Target: VR protein from Pseudomonas (the sequence may be one domain of it): MLFMDECVELLSAIDARTWFESLVFSARKLGYSKVLYALKPNKEAQNNAAEIMSNFPDDWRRRYDNENYSIIDPTVFHSFSSSLPIPWEDKLYKTQKEKEFAEEARWAGLSHGMTLPIHGPQGQVGMLSLSCDPMSEPEYQKTLKNSLGAATLLRDYAVTSSFNHFQQGSGYTAPHLTPRELEILHWAWAEKTTWEIGKILSLSEPTVEFHFKNIRRKLKVTSRRLAVARAIQLDLISP
Starting design, a nanobody (VHH), numbered sequentially along the chain: QVQLQESGGGLVQPGGSLRLSCAASGTIVGRNDMGWYRQAPGKERELVASITSSGRRYYAESVEGRFTISRDNVKNTLYLQMNSLKPEDTAMYYCRDENSSSWGQGTQVTVSS

A model of the two together, with the target as the first chain:
């Protein structure tokens, strides 16, 4: 009950730092000392395009990014396909790589917690991860049970209040594609191969691939097919 | 090695005041997020007040306006000034370094009518 009044304070934050400080304070009241908030502009954007605010240990965050752990972290995959919170329990980690990941997280003090997926009204995706101190399994289950409703409410207020503080949530700004990039996308939509596009535009195949790399970066997608789909969605190209 | 030692608890009448201290070593109070927590008998440990590395202070609604968190960077010490104490403030009070996740041993505060 009173917890909702504290969540409303997130809506009044004047900048990203004070917003995150308020989020951390609210999470700590629920028993979760460490917080990670991540937001991408859409499901197809690369995970490294996510904007992240975190008080997770700095060494862990650097290692996570350097080893590209977002491709094996099962909470990331869960957040793409579900809105339901997921506790960090052993059954979440199925493959050997996932189990090794879980052990490294445990050594960083991130063995107990939950992840709450984010699906924003304009296609944003992300997650709110809450970590508590290591504790006995009965204590952890009690913490989860007592906090799940309030944490879900906190996630909803965090999502809504974050949009003014993140480029991904501040409103969509159309990416600026060069005329050459638009030409390449046009022919990719016509299902031309890299070689065919090169013949049409008098470009080498490596040059065409370089342009596709820039297009994927600007549209925040991971494949040529997704780049065409995104460009159509944004009215950047037409038949 | 982070060590946190609380002091200043005791027995006080309703409406009274206490000042808790948390002397720290192996960490720098002025550079970390620090917190005061409390645990009443039969209840969960709850966050009461925090001070961030930037100096911003946050309070649980139940103590806002009555408690003040502060720190002395020369003495490397965290404080909690508790005014207008109520029987429901009776608890064991713990200092925490949020960066290292380290706890103190606690100091008992008892408010009896």
């Amino acid at each position: 009950m009173l917890f909702m009044d504290e969540c409303v304070e997130l809506l009044s934050a004047i900048d990203a730092r004070t917003w995150f400080e308020s989020l951390v304070f609210s999470a700590r009241k629920l028993g979760y000392s460490k917080v990670l908030y991540a937001l991408k502009p859409n499901k197809e954007a690369q995970n490294n395009a996510a904007e992240i605010m975190s008080n997770f240990p700095d060494d862990w965050r650097r290692r996570y990014d350097n080893e590209n752990y977002s491709i094996i972290d099962p909470t990331v995959f869960h957040s793409f396909s579900s809105s339901l919170p997921i506790p960090w329990e052993d059954k979440l980690y199925k493959t050997q790589k996932e189990k090794e990941f879980a052990e490294e997280a445990r050594w960083a003090g991130l063995s107990h917690g939950m992840t709450l997926p984010i699906h924003g009204p304009q296609g944003q995706v992300g997650m709110l991860s809450l970590s508590c101190d290591p504790m006995s399994e009965p204590e952890y289950q009690k913490t989860l049970k007592n906090s799940l409703g309030a944490a879900t409410l906190l996630r909803d207020y965090a999502v809504t209040s974050s949009f003014n503080h993140f480029q991904q949530g501040s409103g969509y700004t159309a990416p600026h594609l060069t005329p050459r990039e638009l030409e390449i996308l046009h022919w990719a939509w016509a299902e031309k191969t890299t070689w065919e596009i090169g013949k049409i535009l008098s470009l080498s195949e490596p040059t065409v691939e370089f342009h596709f790399k820039n297009i994927r970066r600007k549209l925040k997608v991971t494949s040529r097919r997704l780049a065409v789909a995104r460009a159509i969605q944004l009215d950047l190209i037409s038949p | 090695q982070v060590q946190l030692q609380e002091s200043g608890g005791g027995l006080v009448q309703p409406g009274g005041s206490l000042r808790l201290s948390c002397a720290a070593s192996g960490t720098i109070v002025g550079r970390n997020d620090m917190g005061w927590y409390r645990q009443a008998p039969g209840k969960e440990r709850e966050l009461v007040a925090s001070i961030t590395s930037s100096g911003r202070r946050y309070y649980a609604e139940s103590v806002e306006g009555r408690f003040t968190i502060s720190r002395d960077n020369v003495k490397n010490t965290l404080y909690l000034q508790m005014n207008s104490l109520k029987p429901e403030d009776t608890a064991m009070y713990y200092c925490r370094d949020e960066n290292s996740s380290s706890w103190g041993q606690g100091t008992q505060v008892t408010v009896s009518s």

Every structure here is computed, and every effect comes from comparing how a structure prediction model scores the interfaces, so nothing has been measured in a laboratory.

## Step 1: Y58K/S101Y

Y58K/S101Y scores far below the starting design, which remains the best design so far. Y58, in the nanobody's CDR2, hydrogen-bonds to the target's E21 and rests its ring against E21 and F25, both on a target helix. S101, in CDR3, only grazes the target's K34 and D133. With both substitutions in place, the model finds no dependable placement for the binder, so there are no new contacts to read. The pair removes an aromatic ring from beside F25 and adds one in CDR3, and either change could be responsible.

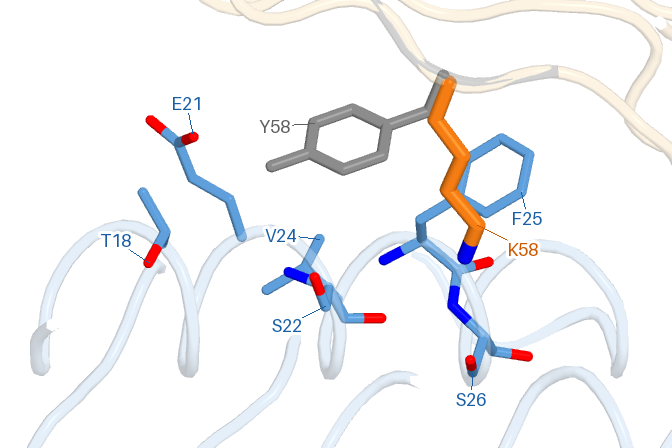
Close-up of Y58K, with the old side chain in gray, the new one in orange and the target's T18, E21, S22, V24, F25 and S26 in blue, the variant being laid onto the earlier design's pose. The close-ups each come from a single predicted structure, whose polar contacts are dashed; the discussion ignores those that don't recur across predictions.

## Step 2: E98F

E98F is predicted to be severely damaging, and the best design so far stays as it was. E98 lies in CDR3 of the binder. It forms a salt bridge with the target's R28 and rests against that same residue, while its backbone hydrogen-bonds to the target's K34. Phenylalanine is large enough to touch R28 but carries no charge, and the model no longer settles on a trustworthy pose. The likely reason is the loss of the negative charge facing a positive one.

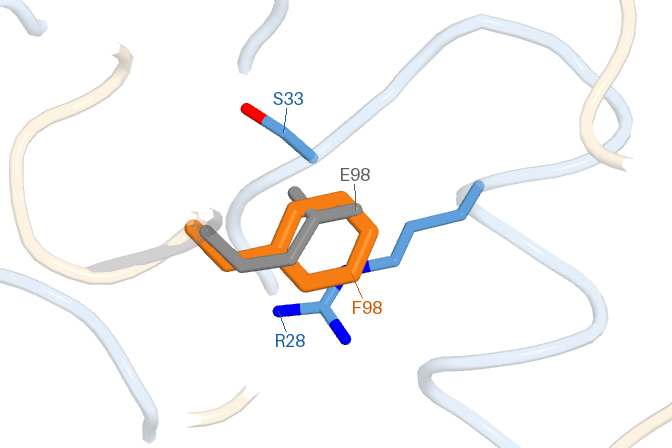
Close-up of E98F laid onto the earlier design's pose, with the target's R28 and S33.

## Step 3: Y58G

With Y58G, the modelled interaction gets much weaker, and the substitution is not kept. This step returns to Y58 of CDR2, this time alone. Glycine has no side chain, so it can supply neither the hydrogen bond to the target's E21 nor the ring that lies against E21 and F25. The predicted pose is again unreliable. The plain inference is that position 58 needs a side chain that reaches the target.

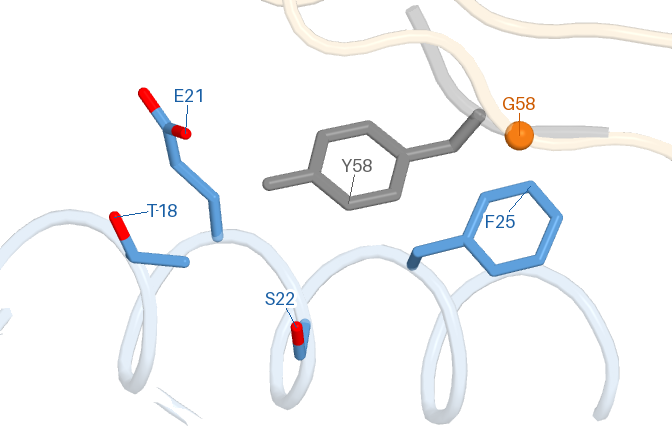
Close-up of Y58G, with the target's T18, E21, S22 and F25.

## Step 4: R56T/E98K

R56T/E98K scores far below the best design so far, which carries on unchanged. In CDR2, the binder's R56 forms a salt bridge with the target's E21 and lies against T18 and E21. In CDR3, E98 pairs with the target's R28. The double variant gives no pose worth trusting. E98K would set a positive side chain before the positive R28, a likely source of repulsion, but R56T also removes a charge, and this step cannot separate the two.

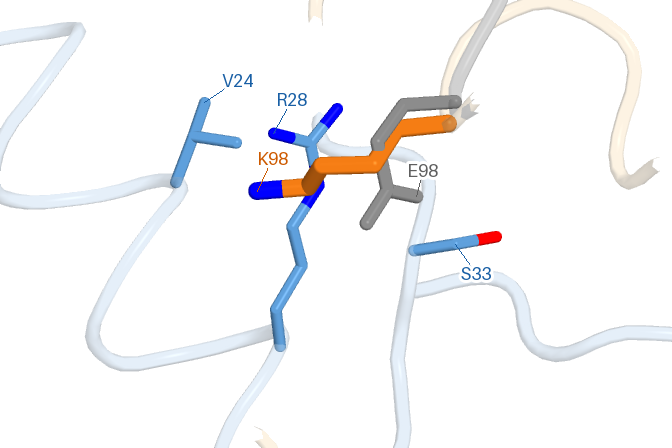
Close-up of E98K laid onto the earlier design's pose, with the target's V24, R28 and S33.

## Step 5: R56Y

R56Y is predicted to be damaging, though less drastically than the substitutions before it, and R56 stays. The arginine's contacts in CDR2 are those just described: a salt bridge with the target's E21 and packing against T18 and E21. Tyrosine is uncharged and brings a bulky aromatic ring. The model offers no reliable pose for it, so the contacts cannot say whether the missing charge or the new ring matters more.

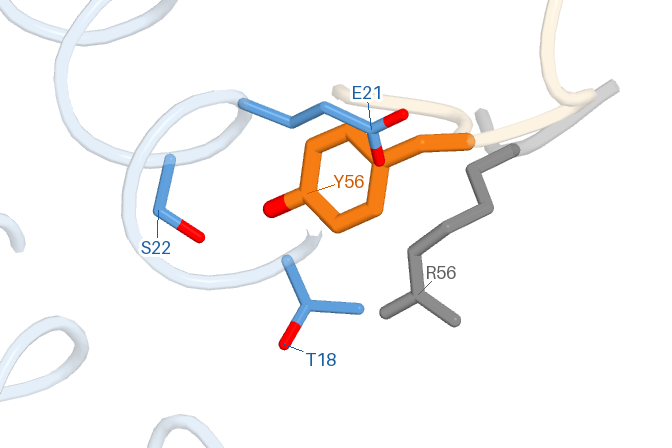
Close-up of R56Y laid onto the earlier design's pose, with the target's T18, E21 and S22.

## Step 6: T52F

T52F scores far above the starting design and becomes the best design so far, so F52 is carried forward. T52 sits in CDR2, where it hydrogen-bonds to the target's E21 and touches little else. Phenylalanine gives up that hydrogen bond, but its ring rests against E21, V24 and F25 along the same helix. The probable gain is nonpolar contact: V24 and F25 are both hydrophobic, and an aromatic side chain suits them better than a small polar one.

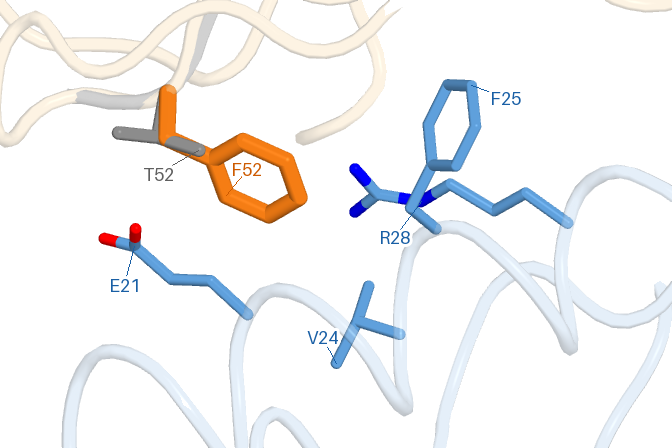
Close-up of T52F, with the old binder laid onto the new pose and the target's E21, V24, F25 and R28.

## Step 7: Y58F

Y58F makes the modelled interaction much weaker, and Y58 is retained. Tyrosine and phenylalanine differ by a single hydroxyl group, so this is a narrow test of the polar end of the side chain. The hydrogen bond to the target's E21 disappears, and F58 lies against F25, R28 and K29 instead. The whole binder shifts as well. D33 loses its salt bridge with the target's R28, E44 loses its own with K142, and L47 no longer touches F25. New contacts from S50 to R28 and from R56 to F25 do not make up for this. A polar group at position 58 seems to help hold the predicted pose.

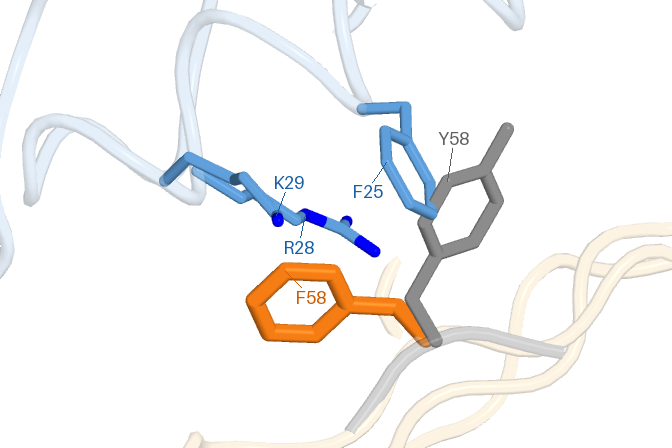
Close-up of Y58F, with the old binder laid onto the new pose and the target's F25, R28 and K29.

## Step 8: F52Y

F52Y scores below the best design so far, and F52 stays. Here the hydroxyl is added rather than removed. The tyrosine side chain gains hydrogen bonds to the backbone of the target's E21 and F25, yet it keeps its packing only against E21 and loses its contact with V24 and F25. More hydrogen bonds do not bring a better prediction here. The inference is that nonpolar contact with the helix counts for more at position 52.

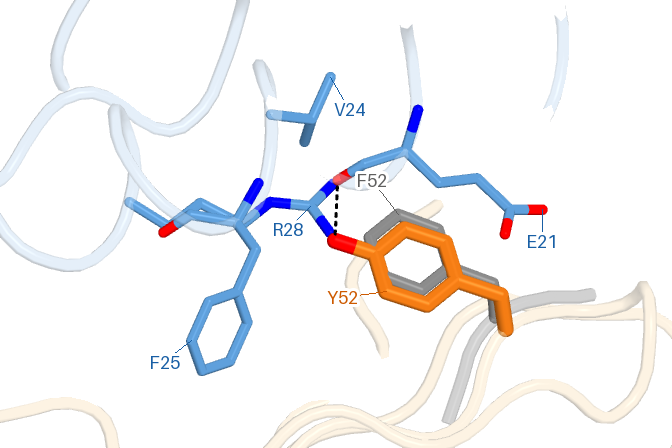
Close-up of F52Y, with the target's E21, V24, F25 and R28.

## Step 9: S54V/R57N

S54V/R57N is predicted to be highly damaging, and neither substitution is kept. Both positions are in CDR2. S54 hydrogen-bonds to the target's E21, whereas R57 has no steady contact with the target, and neither does the asparagine that replaces it. V54 rests against the target's R17 and cannot make a side-chain hydrogen bond. Trading a polar contact for a nonpolar one beside charged residues is a plausible cause, though the two substitutions were made together.

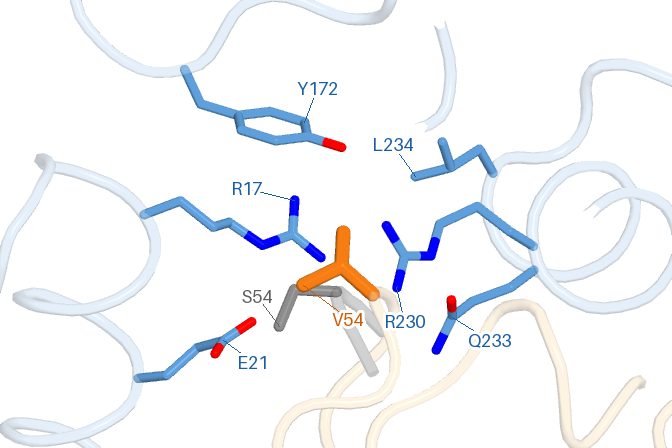
Close-up of S54V, with the old binder laid onto the new pose and the target's R17, E21, Y172, R230, Q233 and L234.

## Step 10: Y58F/Y59F

For Y58F/Y59F, the modelled interaction again gets much weaker, and both tyrosines remain. F58 behaves as it did alone: it loses the hydrogen bond to the target's E21 and settles against F25, R28 and K29. The pose shifts, and once more the salt bridges from D33 to R28 and from E44 to K142 are lost. Y59, also in CDR2, had only a marginal contact with F25, and F59 has no lasting one. Since Y58F alone gave a similar result, it may account for much of this one, but Y59F is not isolated here.

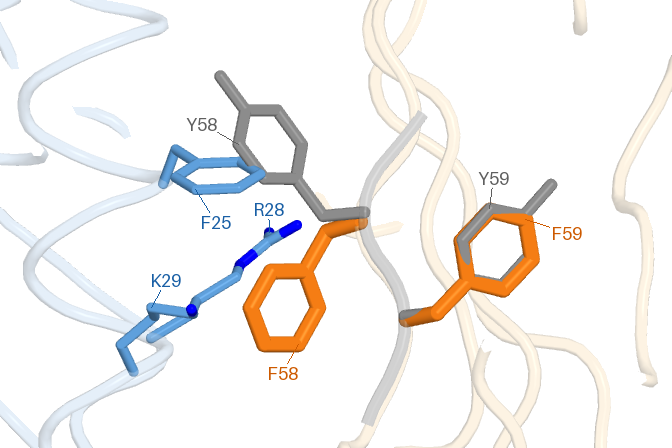
Close-up of Y58F/Y59F, with the old binder laid onto the new pose and the target's F25, R28 and K29.

## Step 11: E98G

E98G scores far below the best design so far, which is unchanged. The substitution strips CDR3 of the side chain that forms a salt bridge with the target's R28. The model then has no reliable placement to offer. Like phenylalanine at this position, glycine lacks the negative charge, which fits the view that the charge is what R28 calls for.

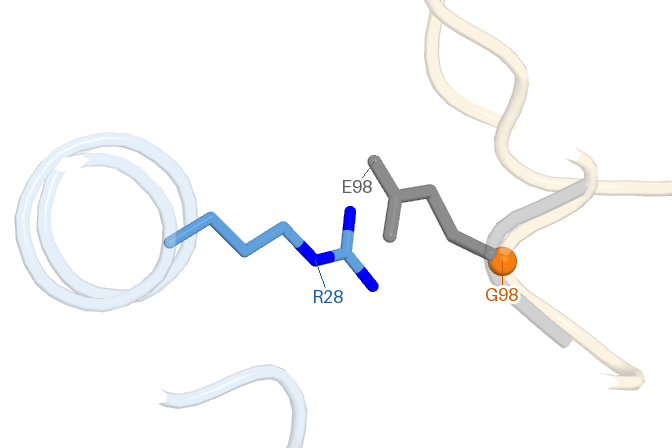
Close-up of E98G laid onto the earlier design's pose, with the target's R28.

## Step 12: S54E/E98Q

S54E/E98Q is predicted to be severely damaging, so S54 and E98 both stay. Glutamine is close to glutamate in size and still polar, but it is neutral and cannot form the salt bridge with the target's R28. Meanwhile, S54E brings a negative charge to a position that had been hydrogen-bonding to the target's negative E21, where repulsion is likely. No dependable pose emerges, and the two effects cannot be told apart.

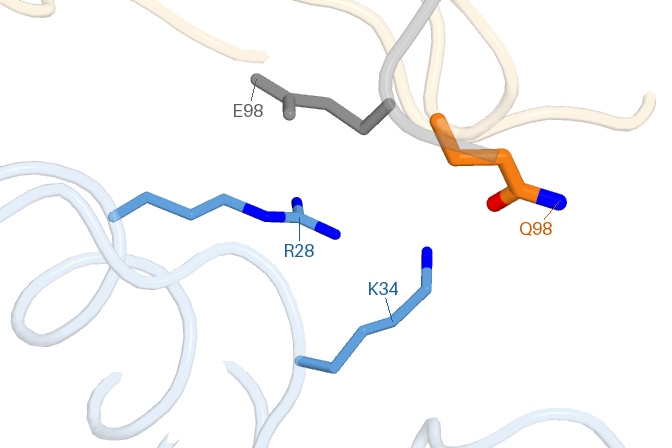
Close-up of E98Q laid onto the earlier design's pose, with the target's R28 and K34.

## Step 13: D33S/S50G

D33S/S50G leaves the modelled interaction much weaker, and the best design so far holds. D33, in CDR1, forms a second salt bridge with the target's R28, alongside the one from E98. S50, in CDR2, sits against F25. Serine at 33 has no charge to offer R28, and glycine at 50 removes a small side chain. The predicted pose is lost. The missing charge is a reasonable suspect, but the pair leaves the blame undivided.

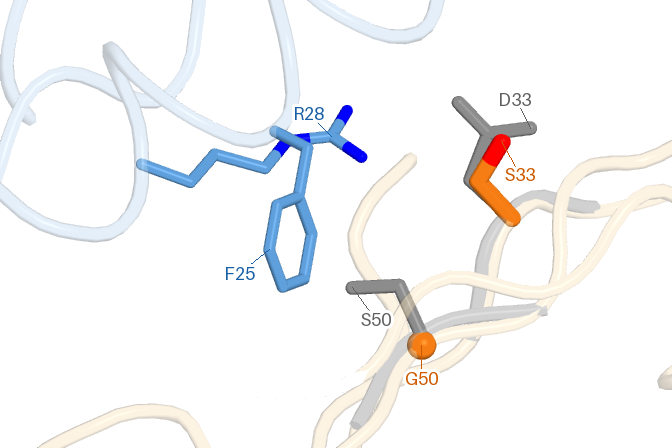
Close-up of D33S/S50G laid onto the earlier design's pose, with the target's F25 and R28.

## Step 14: Y59V

Y59V is predicted to be tolerated: it scores about level with the best design so far, and Y59 is kept. Both tyrosine and valine make only a glancing contact with the target's F25, so there is probably little to lose at this position. Small changes appear nearby. R56 gains a hydrogen bond to the target's T18, Y58 loses its hydrogen bond to E21, and the binder's E61 comes close to the target's E6, which has the same charge.

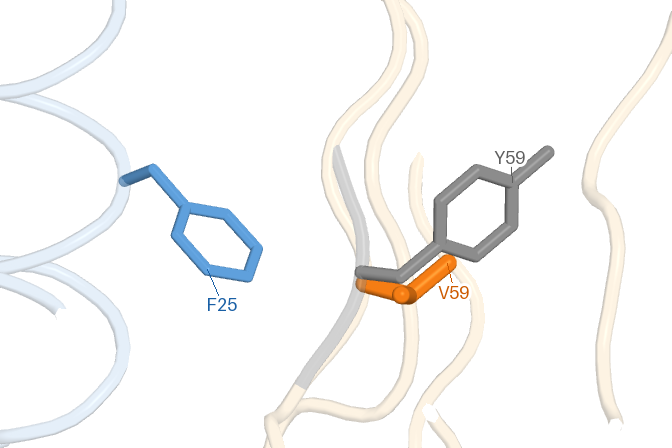
Close-up of Y59V, with the target's F25.

## Step 15: S50R

S50R scores far below the best design so far, and S50 remains. The serine is a small CDR2 residue resting against the target's F25. Arginine is long and positively charged, and the model finds no convincing pose with it. A likely reason is that this size and charge suit neither the nonpolar F25 nor the positive R28 close by.

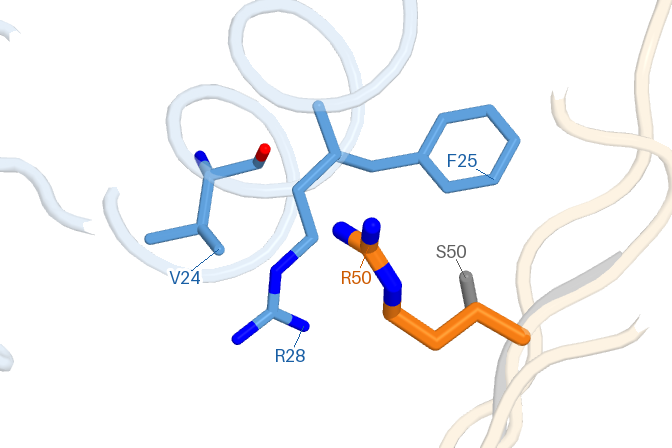
Close-up of S50R laid onto the earlier design's pose, with the target's V24, F25 and R28.

## Step 16: R57T/Y58K

R57T/Y58K is predicted to be advantageous, and both substitutions pass into the best design so far. Position 57 has no steady contact before or after. At 58, tyrosine's hydrogen bond to the target's E21 gives way to a salt bridge between K58 and E9, another acidic helix residue, while K58 still lies against S22 and F25. R56 gains hydrogen bonds to S22 and to the backbone of T18, and the backbone of N99 gains one to K34. F52 loses its contact with F25. The new opposite-charge pair probably helps, although R57T came with it. Lysine at 58 also appeared in the failed Y58K/S101Y, so its effect seems to depend on what surrounds it.

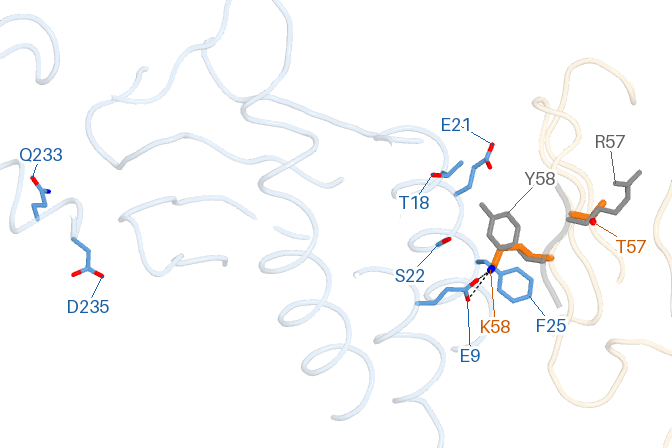
Close-up of R57T/Y58K, with the target's E9, T18, E21, S22, F25, Q233 and D235.

## Step 17: R56T/R96K

R56T/R96K scores above the best design so far and replaces it, with both substitutions kept. T56 gives up the salt bridge with the target's E21 but hydrogen-bonds to both R17 and E21. In CDR3, R96 had a salt bridge with D133, on a target loop, and a hydrogen bond to S33; K96 keeps only the salt bridge. Elsewhere, K58 gains a hydrogen bond to S22, D33 packs against R28, and L47 against K29. A small polar residue at 56 can evidently work without a charge, but the contacts do not show which substitution drives the gain.

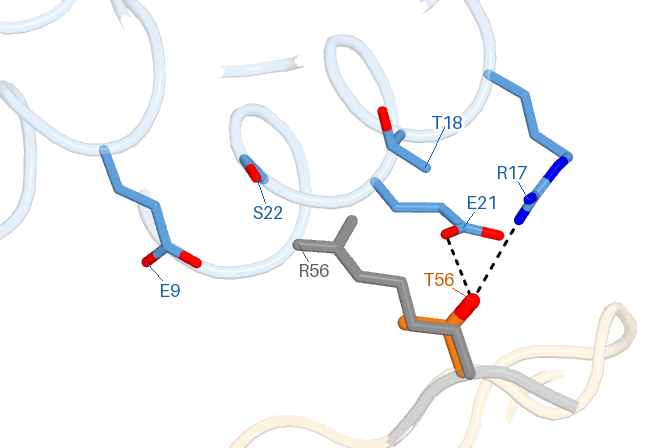
Close-up of R56T, with the target's E9, R17, T18, E21 and S22.

## The final design

The overall best is the design from the last step. It carries T52F, R56T, R57T, Y58K and R96K, and it scores far above the start, with a confidently predicted interface.

Final design: QVQLQESGGGLVQPGGSLRLSCAASGTIVGRNDMGWYRQAPGKERELVASIFSSGTTKYAESVEGRFTISRDNVKNTLYLQMNSLKPEDTAMYYCKDENSSSWGQGTQVTVSS

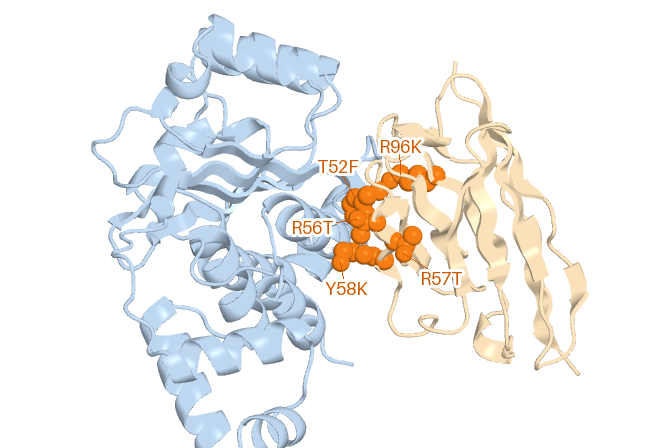
The whole final complex, with the target in pale blue, the binder in pale orange, and the side chains that differ from the start as orange spheres.

## What this target wants from a binder

The predictions favor a binder that matches the mixed character of the target's helix, which is nonpolar at V24 and F25, acidic at E9 and E21, and basic at R17, R28 and K29.

Position 52 is the clearest lesson. Phenylalanine, resting against V24 and F25, outscores both threonine and tyrosine, so a nonpolar aromatic is favored there. Next to it, position 50 is best left small: arginine alone fails, while glycine was tried only alongside D33S.

Position 98 calls for glutamate facing R28. Phenylalanine and glycine each fail alone, and lysine and glutamine fail in pairs. D33 probably supports the same contact, though it was never tested alone.

Position 58 needs reach and a polar or charged end. Glycine and phenylalanine fail, tyrosine serves well, and lysine does better when it arrives with R57T and can pair with E9. Position 54 seems to prefer its small, polar serine near R17 and E21, as valine and glutamate both fail, each with a partner substitution.

Position 56 accepts arginine or, in the final setting, threonine, but not tyrosine. At 96, a positive residue facing D133 is present in every design, and lysine is accepted together with R56T. Position 59 matters little, at least for valine. E44, paired with K142, and L47, lying against F25, R28 and K29, also contribute contacts, but neither was varied.

What the predictions advise against is removing the negative charge opposite R28, placing a bulky positive residue at 50, or cutting position 58 back to something that cannot make a polar contact.